The target is a YkgJ family cysteine cluster protein from Methanomicrobiales. Its binding site spans helices, strands and loops, mixing hydrophobic side chains with many charged ones.

Target sequence: MTSSVSLAEQIRGTGFSCRRCGSCCRETEPGSNLVMVGQEEITRIMKATGLSFEEIAEPYPDRICEGDRDYTFGWVLRRIGDRCRFLDGSTCQIYETRPWICRTYPFMLDENGLSVYPCEGIDQDFQTPDAVIIAFDLCRRYAYEREQDEKIRMIIQSETIPAGRPVVIDAEGIKDYYG

The starting design is a 76-residue minibinder: DDFKKILKYAFRDPENIEKLRKYDQDPDDYYDYVGDDIDEFEDEDDEEYAMELFPPFVFRLKHLKKYIRDRRHGRR

Structure prediction before any mutation:
């Protein structure tokens, strides 16, 4: 008896089916729909594409000023203009190796349960195919992100964040800022 | 935001100042003290003032929570 079975029933009722429209890969407002990613997800994309870390990702754009310290948390997929660099027309070039935030869209799971973002693929007249697989992925994403966030919390609790140069803090540690 | 909540918490009750001083001893305990009860503090000028009064860990937690919320809501 697991929450993923109950979660699967909630997902099934949404009638979700990906329309491959590309809308979640584009800004709907300036700065919207950033694809926030962790180191492990970037590594997976590196293996699948042969691209370098810097070709795939850039620092999360919200910089934090703490006295002489200048930092941000984590990474986003690189953008070209108003869209993800991997969007070609309406087709994601890395669909099979998408980051967790993209793989589980339009669903989000937190301690309060399931939320559903706006998406053209939602149609309550239908039942979601593969709802159990989606529920499983949501549970894996929740566990993964919680672990990553706890690692970052431990870093900011215990570490000296360098002054005088910008840095990125992710679950692996403090890294040089690019961008 | 947690930082604004902490500032409002500190000014709501004189005893809360003593609870904030425990932050230097164990930052995780401090987070538990301020909890979810503080949620009406929204002024940017108060952020500057509060940075002078609160430990760096609380400031960093505020921004980490914002980062987590942004990820959950596709950047808001």
């Amino acid at each position: 008896m697991t929450s993923s079975v109950s979660l699967a029933e909630q997902i099934r009722g949404t009638g979700f089916s990906c329309r491959r429209c590309g809308s979640c890969c584009r800004e709907t407002e300036p700065g919207s729909n950033l694809v926030m990613v962790g180191q492990e997800e970037i590594t997976r994309i590196m293996k699948a594409t042969g691209l370098s870390f810097e070709e795939i990702a850039e620092p999360y754009p919200d910089r934090i000023c703490e006295g002489d310290r200048d930092y941000t948390f984590g990474w986003v997929l690189r953008r070209i203009g108003d869209r993800c660099r991997f969007l070609d027309g309406s087709t994601c070039q890395i669909y099979e190796t998408r980051p967790w935030i993209c793989r589980t869209y339009p669903f989000m799971l937190d301690e309060n349960g399931l939320s559903v973002y706006p998406c053209e693929g939602i149609d309550q007249d239908f039942q979601t195919p593969d709802a159990v697989i989606i529920a499983f992925d949501l549970c894996r994403r929740y566990a993964y992100e919680r672990e990553q966030d706890e690692k970052i919390r431990m870093i900011i609790q215990s570490e000296t964040i360098p002054a005088g140069r910008p840095v990125v803090i992710d679950a692996e540690g403090i890294k040089d800022y690019y961008g | 935001d947690d930082f604004k909540k902490i500032l409002k918490y500190a000014f709501r009750d004189p005893e809360n100042i003593e609870k904030l001083r425990k932050y230097d001893q164990d930052p995780d305990d401090y987070y538990d003290y301020v909890g979810d009860d503080i949620d009406e503090f929204e002024d940017e000028d108060d952020e500057e003032y509060a940075m002078e009064l609160f430990p760096p860990f609380v400031f960093r937690l505020k921004h980490l929570k914002k980062y987590i919320r942004d990820r959950r809501h596709g950047r808001r």

The binder's fourth helix supplies most of the starting interface. All structures and outcomes here come from computed predictions, and none is measured. Each trial makes substitutions in the template, the best design so far.

## Trial 1: R71→K

Is R71→K favourable or unfavourable for binding?

Result: It is predicted to be unfavourable. Binder R71, in helix 4, rests against target M36 and forms salt bridges with E145 and D149. The lysine variant cannot be placed reliably and is dropped. Arginine's broader charged group may bridge two acids more easily.

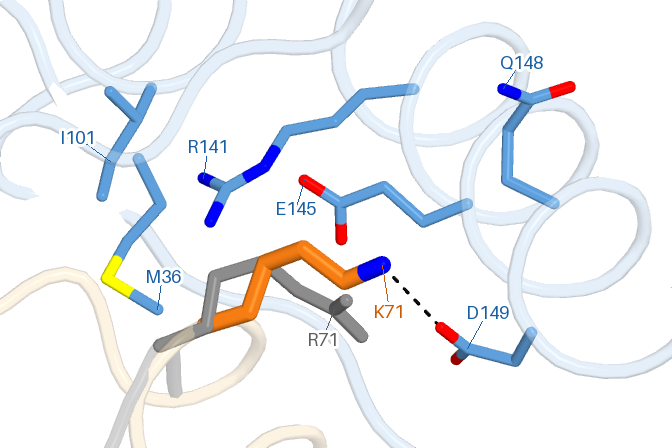
R71→K near target M36, E145 and D149, with the old side chain gray, the new one orange and target residues blue. Here and below, any dashes link polar atoms that lie close in one sampled model; the description keeps to bonds found in a majority of the models.

## Trial 2: R75→G

If built, would the R75→G variant beat the template at binding?

Result: Probably not; it is predicted to fall short. In the binder's tail, R75 touches target L34 and pairs with D62. Glycine offers only a backbone hydrogen bond to L34, and the binder shifts. Losing the salt bridge and loosening the tail may both contribute.

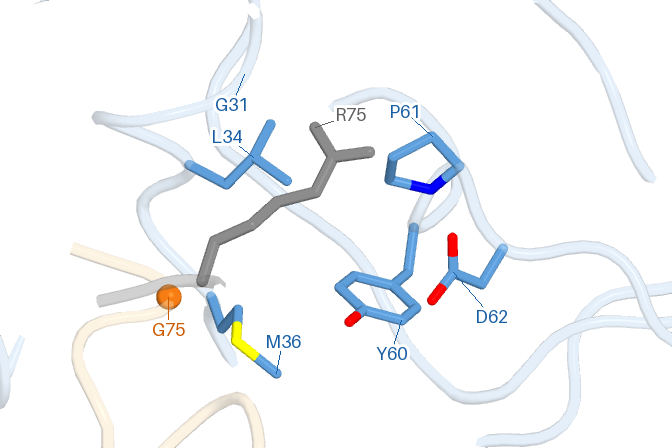
R75→G beside target L34, Y60 and D62.

## Trial 3: I17→L/R71→K

What does I17→L/R71→K do to complex formation?

Result: Complex formation is predicted to be disfavoured. Binder I17, in helix 2, has no lasting contact with the target. As with R71→K alone, no dependable complex emerges, so leucine apparently fails to compensate.

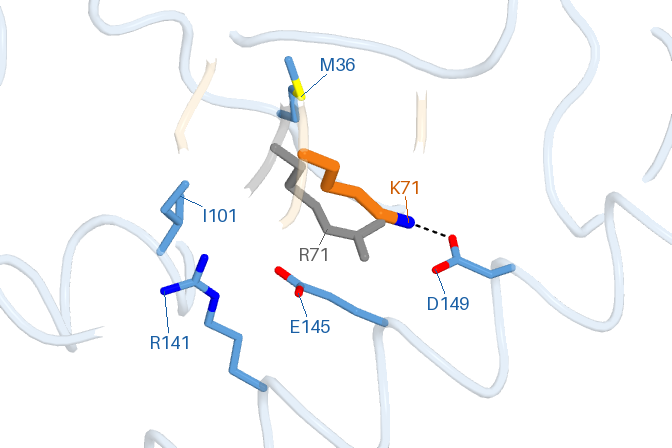
R71→K, one of the two substitutions, near target M36, E145 and D149.

## Trial 4: Q25→F/R71→K

Does Q25→F/R71→K hurt or help binding?

Result: It is predicted to help, and this variant becomes the template. Binder loop residue Q25 has no regular partner, whereas F25 lies against target Q157, which binder F3 and Y30 now also reach. Binder K71 still touches target M36 and E145 but forms a salt bridge only with D149. Since R71→K alone loses, phenylalanine appears to make the difference, perhaps by widening the interface, though it is never tried alone.

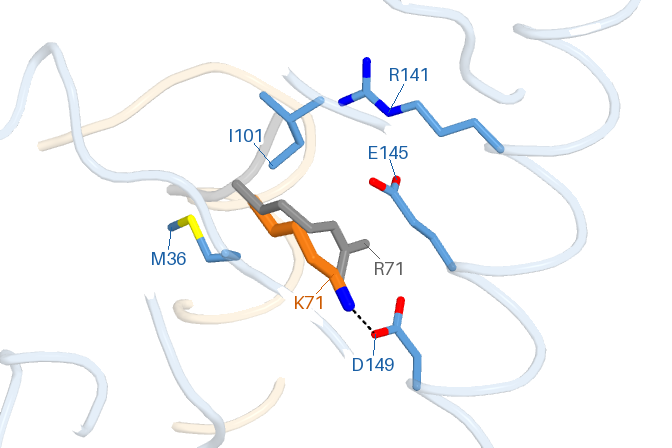
R71→K among target M36, R141, E145 and D149.

## Trial 5: H73→F

How does the H73→F variant bind compared with the template?

Result: It is predicted to bind far more weakly. Binder H73, ending helix 4, contacts target M108 and D110, and its backbone hydrogen-bonds to Y117. With phenylalanine, the binder's placement becomes uncertain. A nonpolar ring may be a poor neighbour for the aspartate.

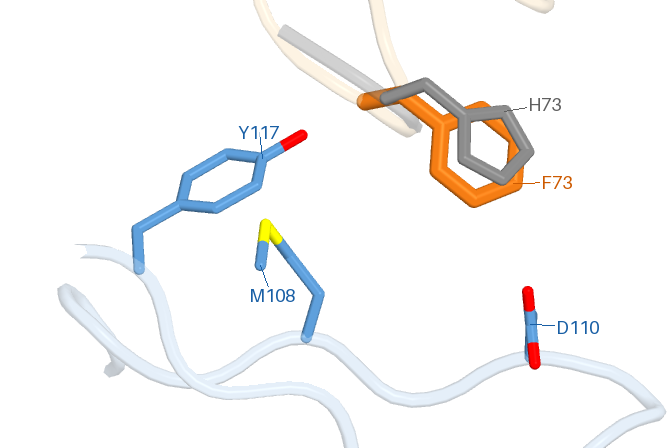
H73→F beside target M108, D110 and Y117.

## Trial 6: F59→V/H73→I

Is F59→V/H73→I favourable or unfavourable for binding?

Result: Strongly unfavourable, by prediction, with no trustworthy model of the complex. Valine shrinks binder F59, which lies against target I64 and E66 from helix 4, while isoleucine again removes the polar histidine. Either substitution could be responsible.

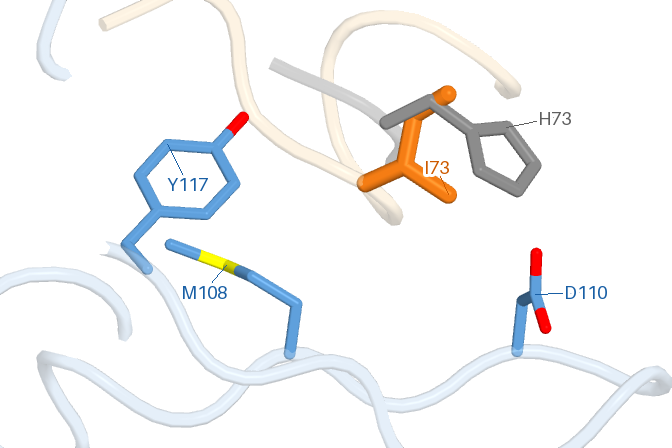
H73→I beside target M108, D110 and Y117.

## Trial 7: R76→K

Would the R76→K variant bind better than the template?

Result: Probably not; they are predicted to be about even, so the template stays. The binder's last residue only grazes the target, at P30, G31 and Y60 as arginine and at Y105 as lysine. Swapping one positive residue for another probably disturbs little here.

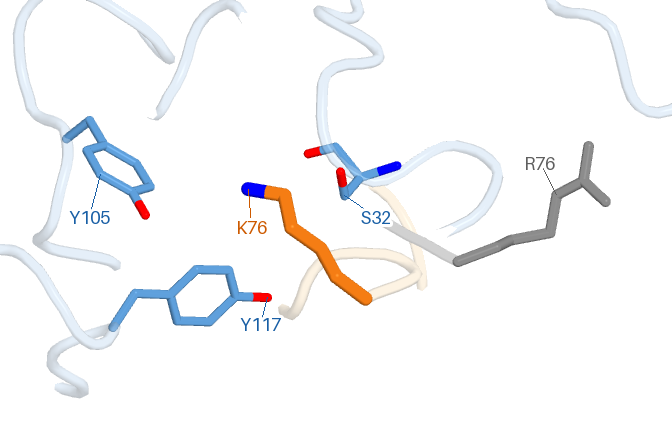
R76→K near target S32, Y105 and Y117, with the old binder laid onto the new pose.

## Trial 8: Y67→D/R76→Y

How does Y67→D/R76→Y affect complex formation?

Result: It is predicted to be heavily disfavoured, and the binder finds no clear position. Binder Y67, in helix 4, sits against target Y60 and F73. Aspartate would replace that aromatic packing with a charge that is costly to bury. This seems a likelier cause than changing the loosely held tail, but the two are not separated.

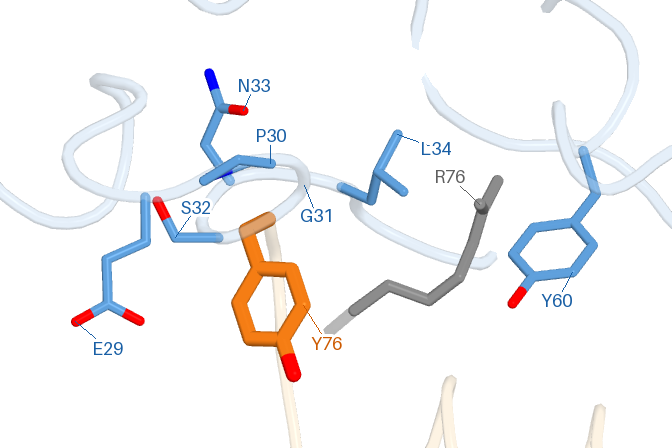
R76→Y near target P30, G31 and Y60, with the variant laid onto the earlier design's pose.

## Trial 9: F3→R/R75→F

Does F3→R/R75→F hurt or help binding?

Result: It is predicted to hurt greatly. Binder F3, in helix 1, leans on target Q157, while binder R75 now only brushes target G31 and L34. The variant gives no reliable structure, leaving open whether the lost ring, the rearranged charge or both matter.

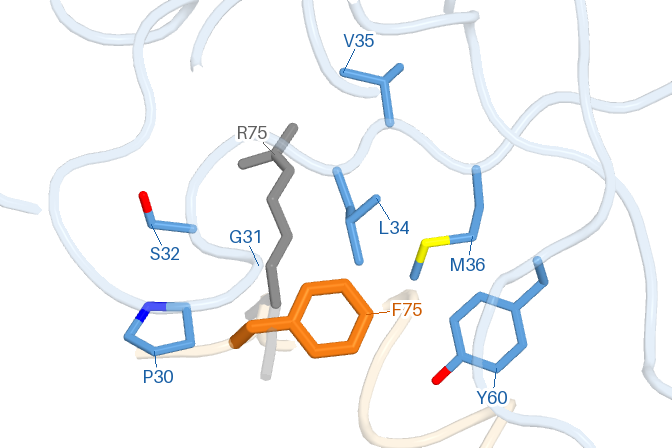
R75→F near target G31, L34 and M36.

## Trial 10: F25→L

How does the F25→L variant's binding compare with the template's?

Result: It is expected to bind about equally, and F25 stays. Leucine scarcely reaches target Q157, so the ring's contact there seems dispensable and is unlikely to explain trial 4 by itself.

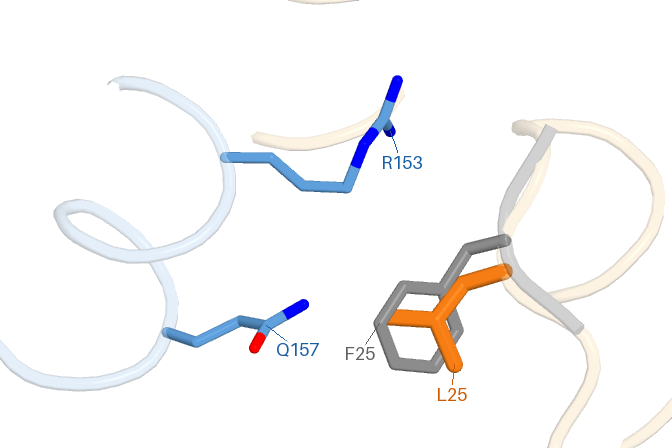
F25→L near target R153 and Q157.

## Trial 11: P56→R

Is P56→R favourable or unfavourable for binding?

Result: It is predicted to be favourable and joins the template. Binder P56, in helix 4, hardly meets target E66. Arginine forms a salt bridge with target E159, despite the target's positive R69 nearby. Binder D2 and L53 also engage E159, while binder F25 and Y30 release target Q157. A better grip on this acidic loop plausibly outweighs those losses.

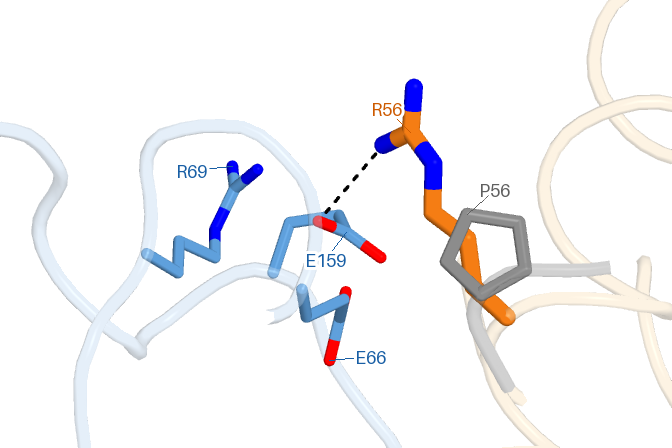
P56→R among target E66, R69 and E159.

## Trial 12: F3→T/R76→Y

If built, would the F3→T/R76→Y variant outdo the template?

Result: Probably not; its predicted binding falls short. Binder T3 keeps the contact with target Q157 and adds a hydrogen bond. Binder Y76, unlike the loose arginine, nestles among target C24, I101, Y105, M108 and Y117. Binder R60 loses a salt bridge to target E159, but with so much gained, the contacts do not readily explain the decline.

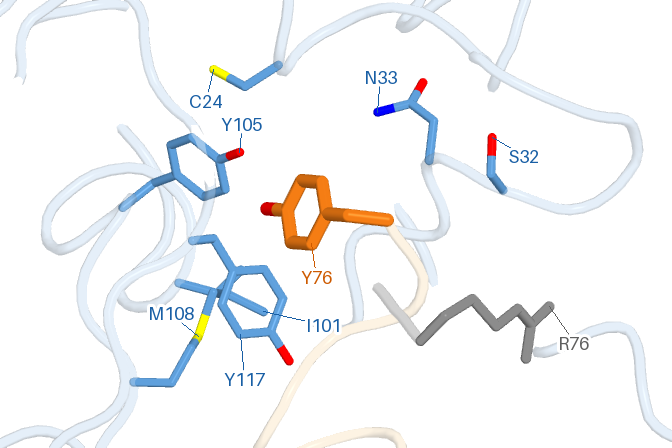
R76→Y among target C24, I101, Y105, M108 and Y117, with the old binder laid onto the new pose.

## Trial 13: Y67→G/I68→A

What is the effect of Y67→G/I68→A on complex formation?

Result: It is predicted to be strongly disfavoured. Both helix 4 positions nearly lose their partners: target Y60 and F73 for position 67, and target D149 for position 68. Lost packing is a likely cause, and glycine may also destabilise the helix.

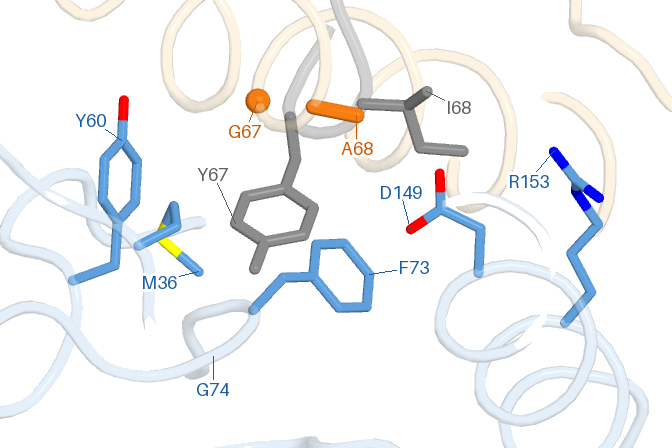
Y67→G/I68→A facing target Y60, F73 and D149.

## Trial 14: D13→N

Does D13→N hurt or help binding?

Result: It hurts predicted binding severely. Neither residue at this binder loop position makes steady contact with the target. Yet the binder shifts, its D2 leaving target S158 and E159, and its R72 leaving target E111. The effect seems indirect, and local contacts cannot explain it.

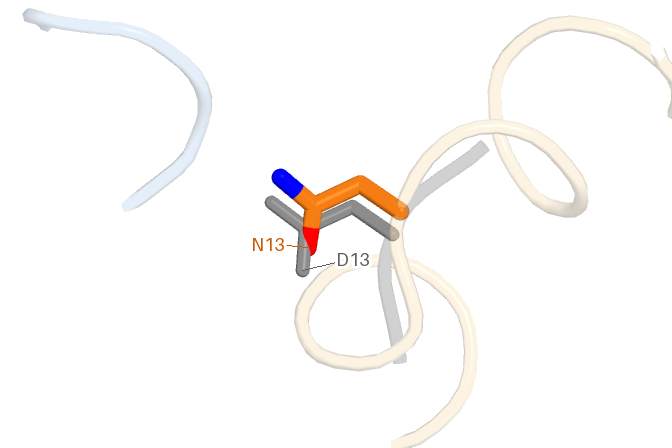
D13→N, with the old binder laid onto the new pose and no target residue close enough to draw.

## Trial 15: R56→Y/R60→I

How does the R56→Y/R60→I variant bind relative to the template?

Result: Predicted binding is about the same, and both arginines stay. Their salt bridges from helix 4 to target E66 and E159 disappear. Instead, binder Y56 lies against target R69, T160 and I161, hydrogen-bonding to the I161 backbone, while binder I60 meets target Y71, F73, I156 and I161. Packing apparently makes up for charge pairing.

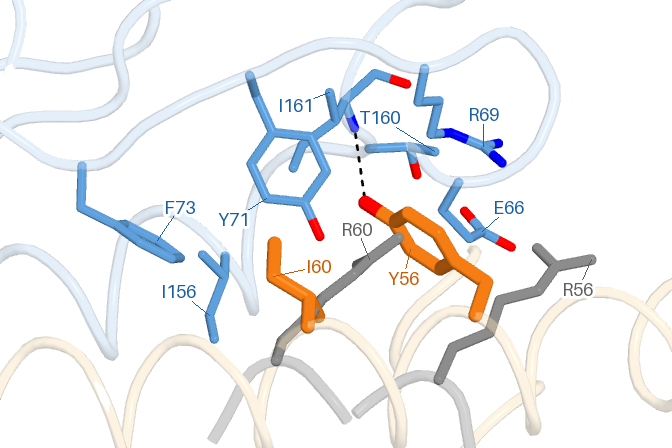
R56→Y/R60→I among target E66, R69, Y71, F73, I156 and I161.

## Trial 16: K71→W

Is K71→W favourable or unfavourable for binding?

Result: The prediction is unfavourable. Tryptophan keeps contact with target M36 and reaches G38, I101 and Q148, but gives up lysine's salt bridge to D149. Binder R72 also parts from target E111. Bulk seems a poor replacement for charge in this acidic patch.

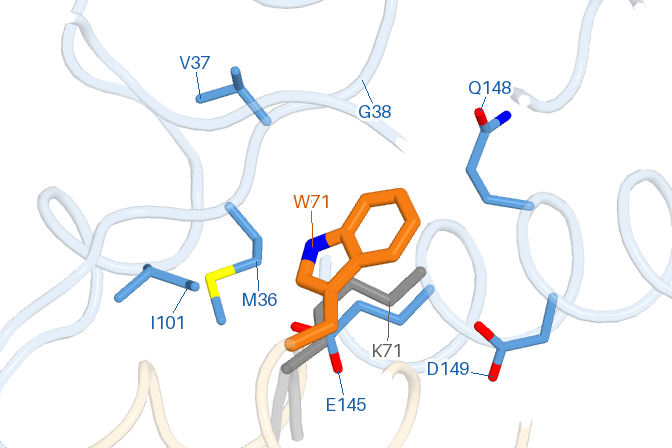
K71→W among target M36, I101, Q148 and D149.

## Trial 17: I68→E/G74→E

What does I68→E/G74→E do to complex formation?

Result: It is predicted to be sharply disfavoured. Binder E68 pairs with target R153 but brings a negative charge against D149, formerly isoleucine's partner. In the tail, E74 makes a backbone hydrogen bond to target Y117, which glycine only skims. Repulsion from an already acidic surface is plausible, though neither substitution is tested alone.

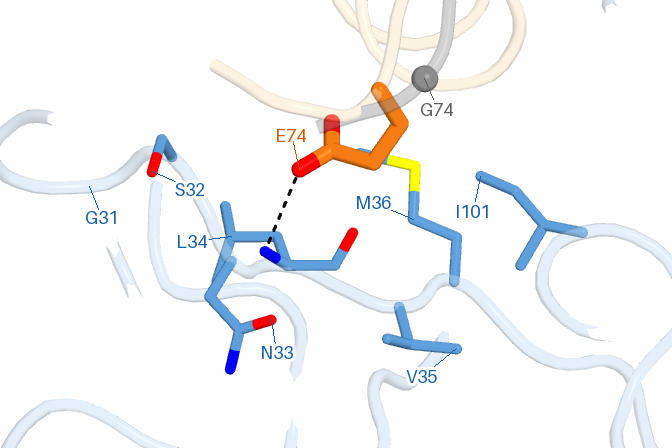
G74→E near target S32, N33, L34 and M36.

## Trial 18: K71→Y/R76→M

Would the K71→Y/R76→M variant beat the template at binding?

Result: Probably not; it is predicted to be weaker. Binder Y71 touches target M36 and I101 and hydrogen-bonds to E145, while binder M76 settles against target Y117. As with tryptophan, the salt bridges to target D149 and E111 made by binder positions 71 and 72 disappear, which may outweigh the new packing.

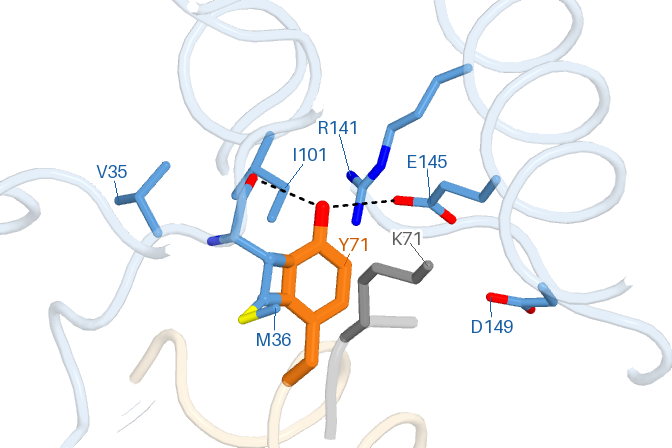
K71→Y among target M36, I101, E145 and D149.

## The final design

The best design is that of trial 11, carrying Q25→F/P56→R/R71→K, and it is predicted to bind far better than the start.

Final sequence: DDFKKILKYAFRDPENIEKLRKYDFDPDDYYDYVGDDIDEFEDEDDEEYAMELFPRFVFRLKHLKKYIRDKRHGRR

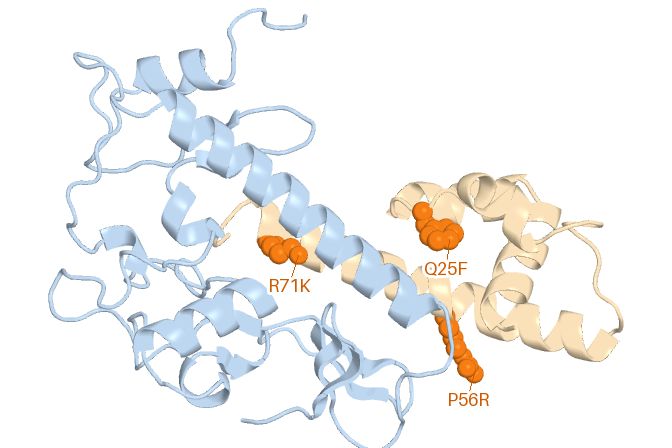
The whole final complex, with the target pale blue, the binder pale orange and side chains that differ from the start as orange spheres.

## What this target wants

The predictions favour a helix with a hydrophobic face bordered by mostly positive charges. Binder F57, F59, L61, L64, Y67 and I68 cover a target surface that includes Y60, I64, F73, I152 and I156. Variants that shrink or acidify binder positions 67 and 68 fare very poorly, although each carries two substitutions.

At one end, binder R56 and R60 pair with target E159 and E66, and tyrosine with isoleucine serves about equally. At the other, the models favour positive residues at binder positions 71 and 72, facing target D149 and E111, and histidine at binder position 73. Binder position 25 accepts phenylalanine or leucine, and position 76 arginine or lysine.

In the binder, the predictions argue against aromatics at 71, nonpolar replacements at 73, glycine at 75 and asparagine at 13, even though that last position lies outside the interface. Added contacts alone do not ensure better predicted binding.